Interviewer: An arginine juts from a helix at this site, with binder tyrosines lying against it. The target is immunity protein 30 of a polymorphic toxin system from Micromonospora pisi.

The target sequence is MVITSFRHIVTRVGEALEAQFPGVNYEEIEPDLRSLVAVVTGHPRHTADFEEEFISLLQSDNPGKTEILQYSMHLLRWPSVRAATENLLLVSDDPRAARTFERILEAFEPDWEDRDLFADFRS

The starting minibinder is MEEDLLRALEELLEKYEGPGDRDDYRRLVREGLENGQSPEEIAEALAAKLYDDQVSGKNLSPRSREHFFRNFVKDFLYYYDYLRR

Predicted complex (target, then binder):
């Protein structure tokens, strides 16, 4: 049930990003990103399941994976997801995929350059 | 330099393929090089053209618009450096 809720939000963000492409108003997806993290933090007994979902998302072609992982991991900073992203970057042979993983890794840092894109992370 | 810049352009345009003539973007790369522009200056010109062609009508907020330009330039330069290796 909670994994179904997680997946529905992920799908909705991906659809919103795809519909707006190229270019997106990040204010329009931030409420869903906030809701996604609220589902995760509200069900800590399911953390391992959510880790698997984020790692699966890394390997997917979901249009929203970068933004979902950046927003979520800036807040959660889960070592398992960071390590999975680092490994995918290391073995990548595609510059677009490699750049995506680098952008996600940047969001793990407190001083992430693009953190002000989201209202929740502004001072 | 020219060949790798054109390859980086193709990587970026893969995401944005839709309306628009890729030859106009290639021309911007070649003209930028003829005018002594750096890869970063060329990336900025490409971002401006793509913005005008596909993005300006979407009424992006100022922060989202700023991110579009910053991200485009960073991605282009990343692809350029990646492909040269």
């Amino acid at each position: 049930m909670v994994i179904t809720s997680f997946r529905h939000i992920v799908t909705r963000v991906g659809e919103a990003l795809e519909a707006q492409f190229p270019g997106v108003n990040y204010e329009e997806i931030e409420p869903d990103l906030r809701s996604l993290v609220a589902v995760v933090t509200g069900h800590p007994r399911h953390t391992a399941d959510f880790e698997e979902e984020f790692i699966s998302l890394l390997q997917s072609d979901n249009p929203g994976k970068t933004e979902i992982l950046q927003y979520s991991m800036h807040l959660l900073r889960w070592p398992s997801v960071r390590a999975a992203t680092e490994n995918l970057l290391l073995v990548s042979d595609d510059p677009r995929a490699a750049r995506t993983f680098e952008r996600i890794l940047e969001a793990f840092e407190p001083d992430w350059e693009d953190r002000d894109l989201f209202a929740d992370f502004r001072s | 330099m020219e060949e790798d810049l054109l390859r980086a352009l193709e990587e970026l345009l893969e995401k944005y393929e839709g309306p628009g003539d890729r030859d106009d973007y290639r021309r911007l790369v070649r003209e930028g090089l003829e005018n002594g522009q750096s890869p970063e200056e060329i990336a900025e010109a490409l971002a401006a053209k793509l913005y005008d062609d596909q993005v300006s009508g979407k009424n992006l907020s100022p922060r989202s618009r700023e991110h579009f330009f910053r991200n485009f330039v960073k991605d282009f330069l990343y692809y350029y450096d990646y492909l040269r290796r």

Designer: That arginine is the target's Arg99. The binder's fourth helix runs past it, while the first and third helices reach the target loop around Pro22. All structures and binding effects here come from evaluating computer models, not from measurements.

Interviewer: What happens when the binder takes Glu11 to Gly, Lys15 to Gln and Tyr82 to Met?

Designer: In the first helix, Glu11 pairs with target Arg96 and Lys15 touches Phe21. In the fourth, Tyr82 hydrogen-bonds to the target backbone at Ser92 and Asp94. The variant is expected to reduce affinity. Met82 still touches target Pro95 and Ala98, but the salt bridge and backbone bonds disappear, which may explain the cost.

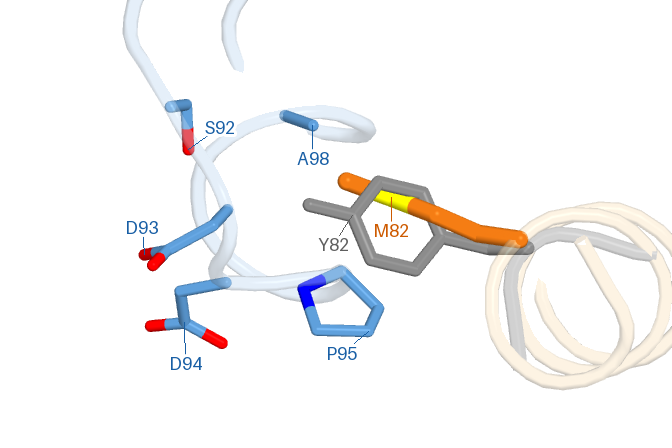
Tyr82 to Met near target Ser92, Asp94 and Pro95, with the old side chain gray, the new one orange and the target blue. Each close-up shows one of several predicted models, with close polar atoms joined by dashes; the text counts only contacts that most of the models share.

Interviewer: And Arg63 to Ile, Ser64 to Glu and Asp75 to Gly, along the fourth helix?

Designer: Arg63 pairs with target Asp116, Ser64 bonds to Val24, Tyr26 and Glu27, and Asp75 pairs with Arg99. This is predicted to destabilize the complex greatly. Both salt bridges go, and Glu64 keeps only the backbone bond to Tyr26. Its charge may also repel target Glu27.

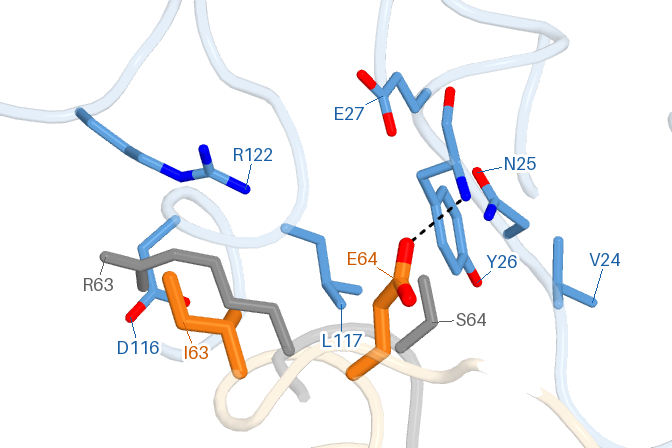
Ser64 to Glu and Arg63 to Ile, with target Tyr26, Glu27 and Asp116.

Interviewer: What about Leu60 to Glu, Arg63 to Tyr and Asn71 to Ala?

Designer: Leu60, in a loop, covers target Gly23 through Asn25, while Arg63 pairs with Asp116 and Asn71 bonds to Arg103. By the model, binding is far less likely. Glu60 only grazes Asn25, Tyr63 rests on target Arg122, and Ala71 loses contact. A carboxylate probably replaces leucine's packing poorly, though any of the swaps could contribute.

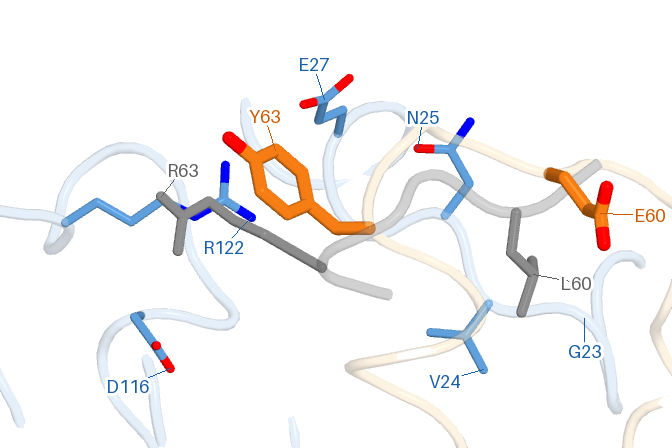
Arg63 to Tyr and Leu60 to Glu, with target Asn25, Asp116 and Arg122.

Interviewer: How do Gln54 to Met, Val55 to Trp and Tyr78 to Asp fare?

Designer: Gln54 and Val55, in the third helix, touch target Pro22, and Tyr78 lies across Ala98, Arg99 and Glu102. Expected affinity falls sharply, and the model cannot place the binder reliably. Tryptophan might crowd Pro22, or aspartate might repel Glu102.

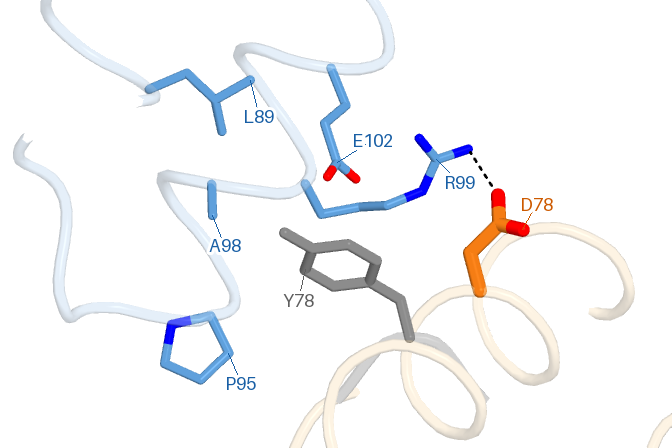
Tyr78 to Asp, with target Ala98, Arg99 and Glu102.

Interviewer: What does Asp75 to Thr do alone?

Designer: Asp75 forms the salt bridge with target Arg99. The swap is expected to enhance affinity, so this variant becomes the parent sequence, on which further swaps are made. Thr75 both hydrogen-bonds to Arg99 and packs against it, suggesting that a hydroxyl and a methyl suit this arginine better than a charge. The binder's Asn71 also gains a bond to Arg99, and Lys74 pairs with target Glu106.

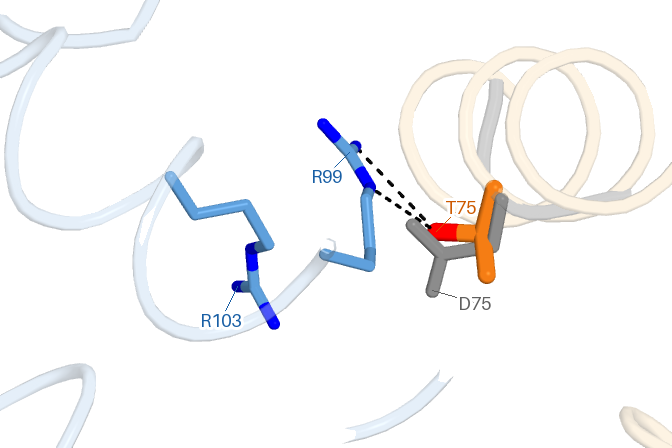
Asp75 to Thr, with target Arg99 and Arg103.

Interviewer: And His67 to Phe, in the same helix?

Designer: His67 hydrogen-bonds to target Tyr26 and nestles against Asp114 and Leu117. The swap is predicted to destabilize the complex severely. The binder docks differently, with Phe67 against target Glu102, Leu105 and Glu106. In this parent sequence, histidine's hydrogen bond may help set the orientation.

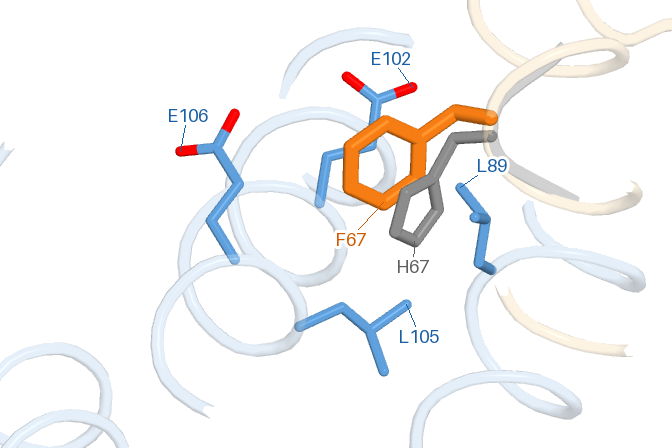
His67 to Phe near target Glu102, Leu105 and Glu106, with the old binder overlaid on the new pose.

Interviewer: What of Glu11 to Ser, Tyr78 to Gln and Tyr82 to Trp?

Designer: Glu11 pairs with target Arg96, and the tyrosines flank target Ala98. The variant is less likely to bind, by the model. Gln78 bonds to target Arg99 and Glu102, but Ser11 loses the salt bridge, and Trp82 lies on target Asp93 through Pro95 without tyrosine's backbone bonds. The gains apparently fail to cover the losses.

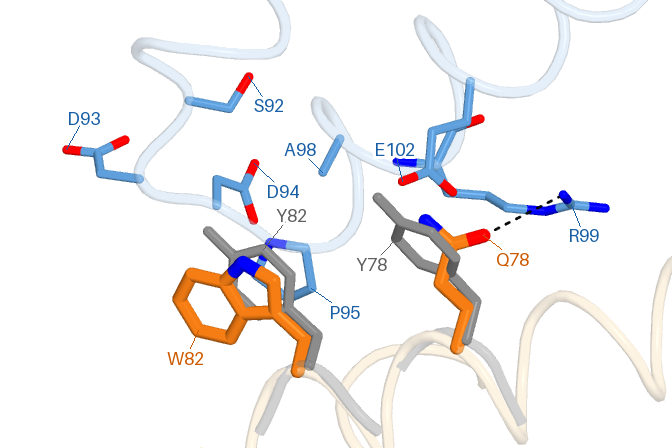
Tyr82 to Trp and Tyr78 to Gln, with target Pro95, Arg99 and Glu102.

Interviewer: Suppose the swaps are Lys15 to Tyr, Lys74 to His and Tyr82 to Ser?

Designer: Lys15 grazes target Phe21, Lys74 pairs with Glu106 and Glu113, and Tyr82 covers Asp94, Pro95 and Ala98. A large drop in affinity is expected. Tyr15 settles against Phe21, but His74 loses the salt bridges and Ser82 hardly reaches Pro95. Losing both a charge and a ring probably outweighs the new packing.

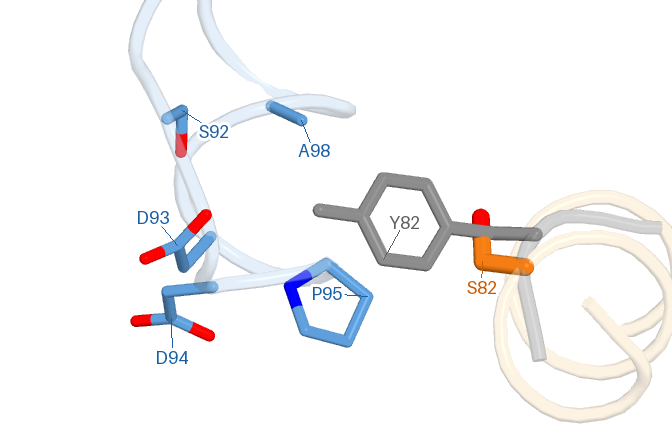
Tyr82 to Ser, with target Asp94, Pro95 and Ala98.

Interviewer: And simply Tyr78 to Phe?

Designer: Tyr78 rests on target Ala98, Arg99 and Glu102. Predicted affinity is about the same, and the parent sequence stays. Phe78 keeps those contacts, so the ring seems to matter more than the hydroxyl.

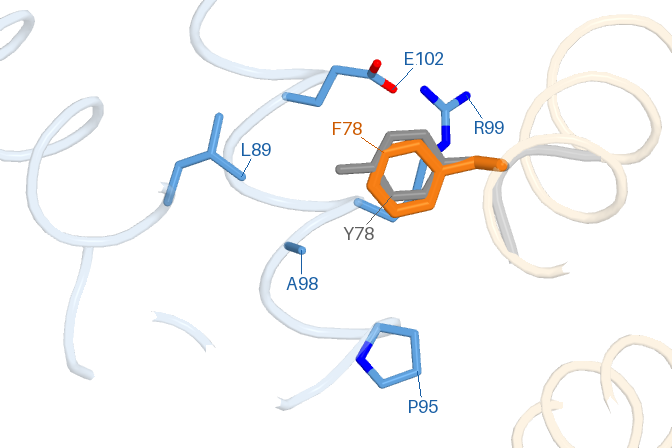
Tyr78 to Phe, with target Ala98, Arg99 and Glu102.

Interviewer: What follows from Arg63 to Tyr, Arg70 to Ala and Tyr82 to Asn?

Designer: Arg63 touches target Arg122, Arg70 pairs with Asp114, and Tyr82 holds the Ser92 loop. The model finds binding much less likely and offers no dependable arrangement. Removing a salt bridge and a ring from separate parts of the helix is a plausible cause.

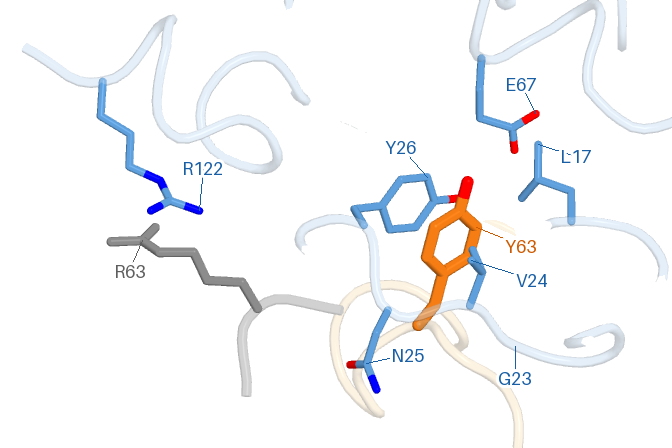
Arg63 to Tyr near target Tyr26 and Arg122, with the variant overlaid on the earlier pose.

Interviewer: How about Gln54 to Arg?

Designer: Gln54 leans on target Pro22. The complex's predicted stability is essentially unchanged, so glutamine stays. Arg54 touches the same proline, perhaps because either side chain offers a suitable carbon stem.

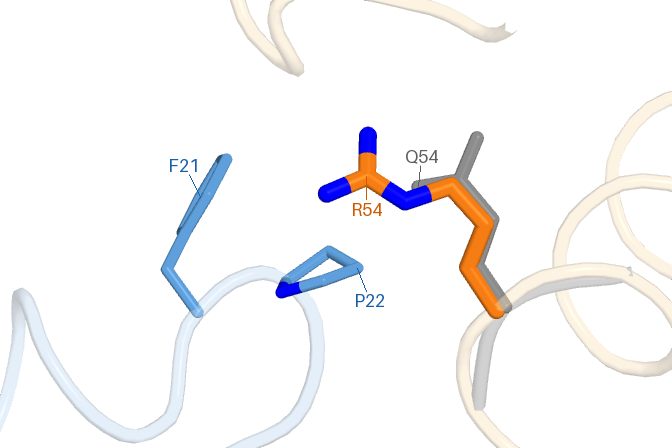
Gln54 to Arg, with target Phe21 and Pro22.

Interviewer: What about Gly18 to Val, Ser64 to Tyr and His67 to Phe?

Designer: Gly18 sits in a loop with no lasting target contact. Ser64 bonds to the target backbone at Val24 and Tyr26, and His67 also bonds to Tyr26. Together the swaps are predicted to stabilize the complex, and all three join Thr75 in the parent sequence. Tyr64 spreads over target Gly23, Val24 and Tyr26, Phe67 sits against Asp114 and Leu117, and Val18 makes no steady contact.

Phe67 alone is strongly disfavored, so context matters. Tyr64's packing may hold the helix where the hydrogen bonds did, but no variant separates its effect from that of Val18.

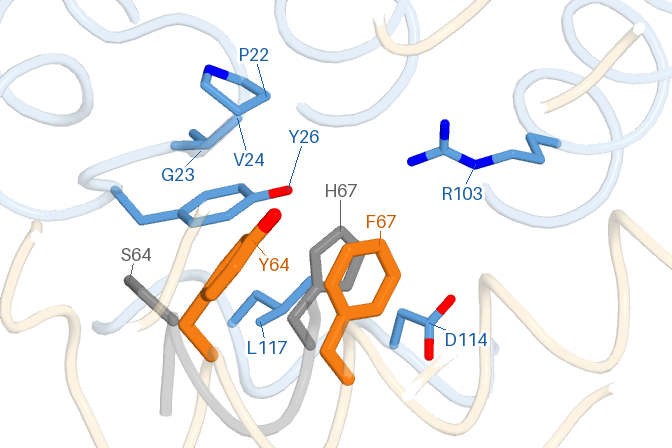
Ser64 to Tyr and His67 to Phe, with target Val24, Tyr26, Asp114 and Leu117.

Interviewer: And Gln37 to Leu?

Designer: Gln37 lies in a binder loop without a steady target partner. The swap is expected to reduce affinity greatly, and no reliable placement emerges. The contacts do not explain this.

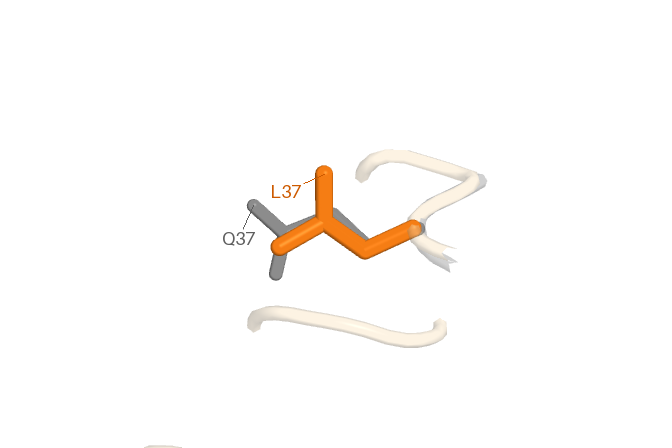
Gln37 to Leu, overlaid on the earlier pose, with no target residue near enough to draw.

Interviewer: What happens with Gly57 to Pro, Val73 to Ala and Tyr78 to Phe?

Designer: Of these, only Tyr78 steadily touches the target, around Arg99. Binding becomes far less likely by the model, with the docking uncertain. Since Phe78 alone is neutral in the previous parent sequence, suspicion falls on the others. Proline could distort the third helix, and alanine could loosen the binder's own packing.

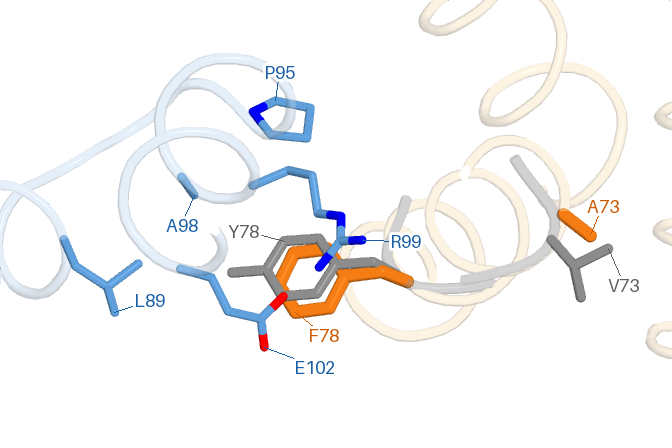
Tyr78 to Phe and Val73 to Ala, overlaid on the earlier pose, with target Ala98, Arg99 and Glu102.

Interviewer: What about Lys58 to Leu, in the third helix?

Designer: Lys58 lies over target Pro22 and bonds to the backbone of Gln20 and Phe21. Strong destabilization is predicted, without a trustworthy structure. Leucine's side chain cannot donate hydrogen bonds to backbone carbonyls, which likely removes an anchor.

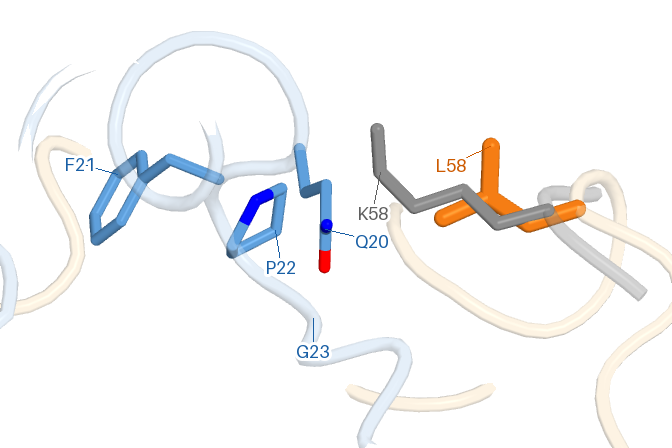
Lys58 to Leu, overlaid on the earlier pose, with target Gln20, Phe21 and Pro22.

Interviewer: How does Tyr78 to Phe behave alone in this parent sequence?

Designer: Tyr78 still covers target Ala98, Arg99 and Glu102. Expected affinity holds about level, and tyrosine is retained. Phe78 packs the same way, again suggesting a dispensable hydroxyl.

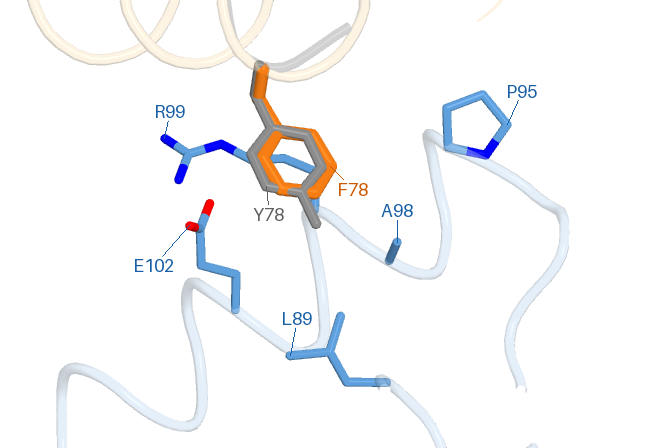
Tyr78 to Phe beside target Ala98, Arg99 and Glu102.

Interviewer: And Gln54 to Leu with Tyr78 to Phe and Tyr82 to Phe?

Designer: Gln54 now only brushes target Pro22, Tyr78 lies against Arg99, and Tyr82 bonds to the Ser92 and Asp94 backbone. This variant is much less likely to bind, by the model, which cannot settle on a position for it. There are no reliable new contacts to show why.

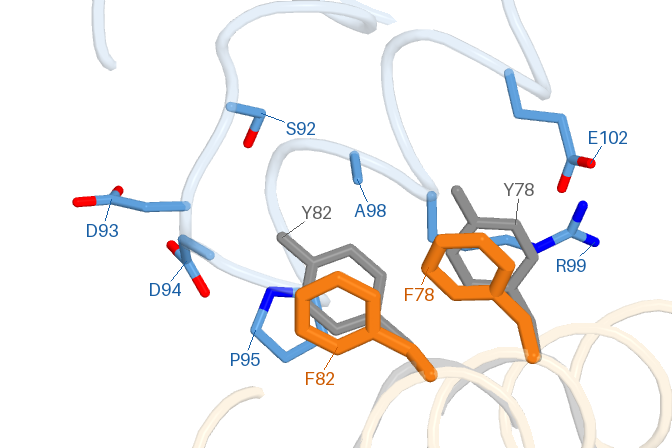
Tyr82 to Phe and Tyr78 to Phe, overlaid on the earlier pose, with target Ser92, Asp94 and Arg99.

Interviewer: What does Tyr82 to Phe do by itself?

Designer: Besides its backbone bonds, Tyr82 packs against target Asp94, Pro95 and Ala98. Predicted stability hardly moves, and the parent sequence stands. Phe82 loses the bonds but keeps the packing and adds target Asp93, so the ring appears to be what counts. The preceding result may therefore reflect Leu54 or the combination of swaps.

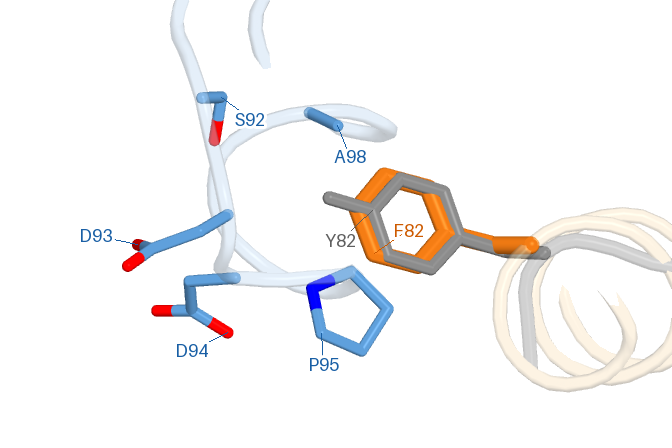
Tyr82 to Phe, with target Asp93, Asp94, Pro95 and Ala98.

Interviewer: And Lys58 to Tyr?

Designer: Lys58 reaches across target Pro22 to the Gln20 and Phe21 backbone. The swap is expected to reduce affinity steeply, leaving the binder's placement unresolved. Tyrosine can donate a hydrogen bond, yet it fares like leucine, so this spot probably needs lysine's flexible reach and charged tip.

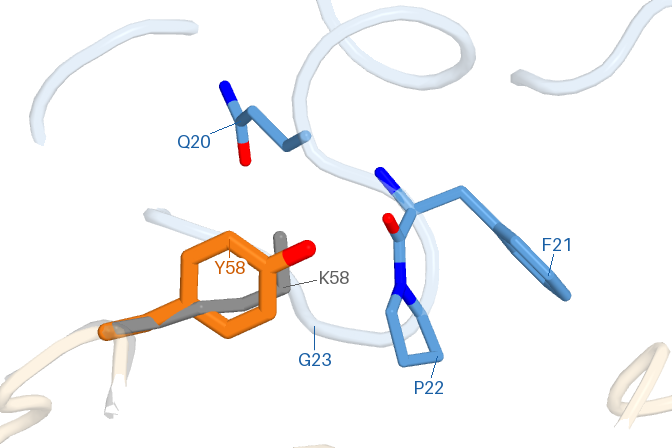
Lys58 to Tyr, overlaid on the earlier pose, with target Gln20, Phe21 and Pro22.

Interviewer: Which design comes out best overall?

Designer: The one carrying Gly18 to Val, Ser64 to Tyr, His67 to Phe and Asp75 to Thr. It is expected to bind better than the start, and its interface is modelled with confidence.

Its sequence is MEEDLLRALEELLEKYEVPGDRDDYRRLVREGLENGQSPEEIAEALAAKLYDDQVSGKNLSPRYREFFFRNFVKTFLYYYDYLRR

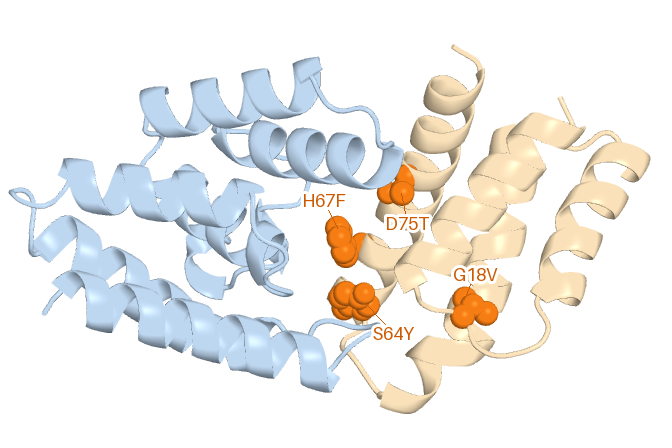
The final complex, with the target pale blue, the binder pale orange and the changed side chains as orange spheres.

Interviewer: What does this target want from a binder?

Designer: The predictions favor threonine at binder position 75 against target Arg99, and lysine at 58 for the backbone beside target Pro22. They favor rings at 78 and 82 over the target's Pro95 to Glu102 stretch, where either tyrosine can singly become phenylalanine. Phe67 is favored only in the company of Tyr64 and Val18.

On the weaker evidence of combined swaps, they favor keeping Leu60 on the target's Gly23 loop, Glu11 opposite target Arg96, and positive side chains at 63, 70 and 74 facing target Asp116, Asp114 and Glu113. They argue against replacing Lys58 with leucine or tyrosine, introducing Phe67 alone, trading the rings for small polar residues, or assuming that a position away from the interface, such as 37, is free to change.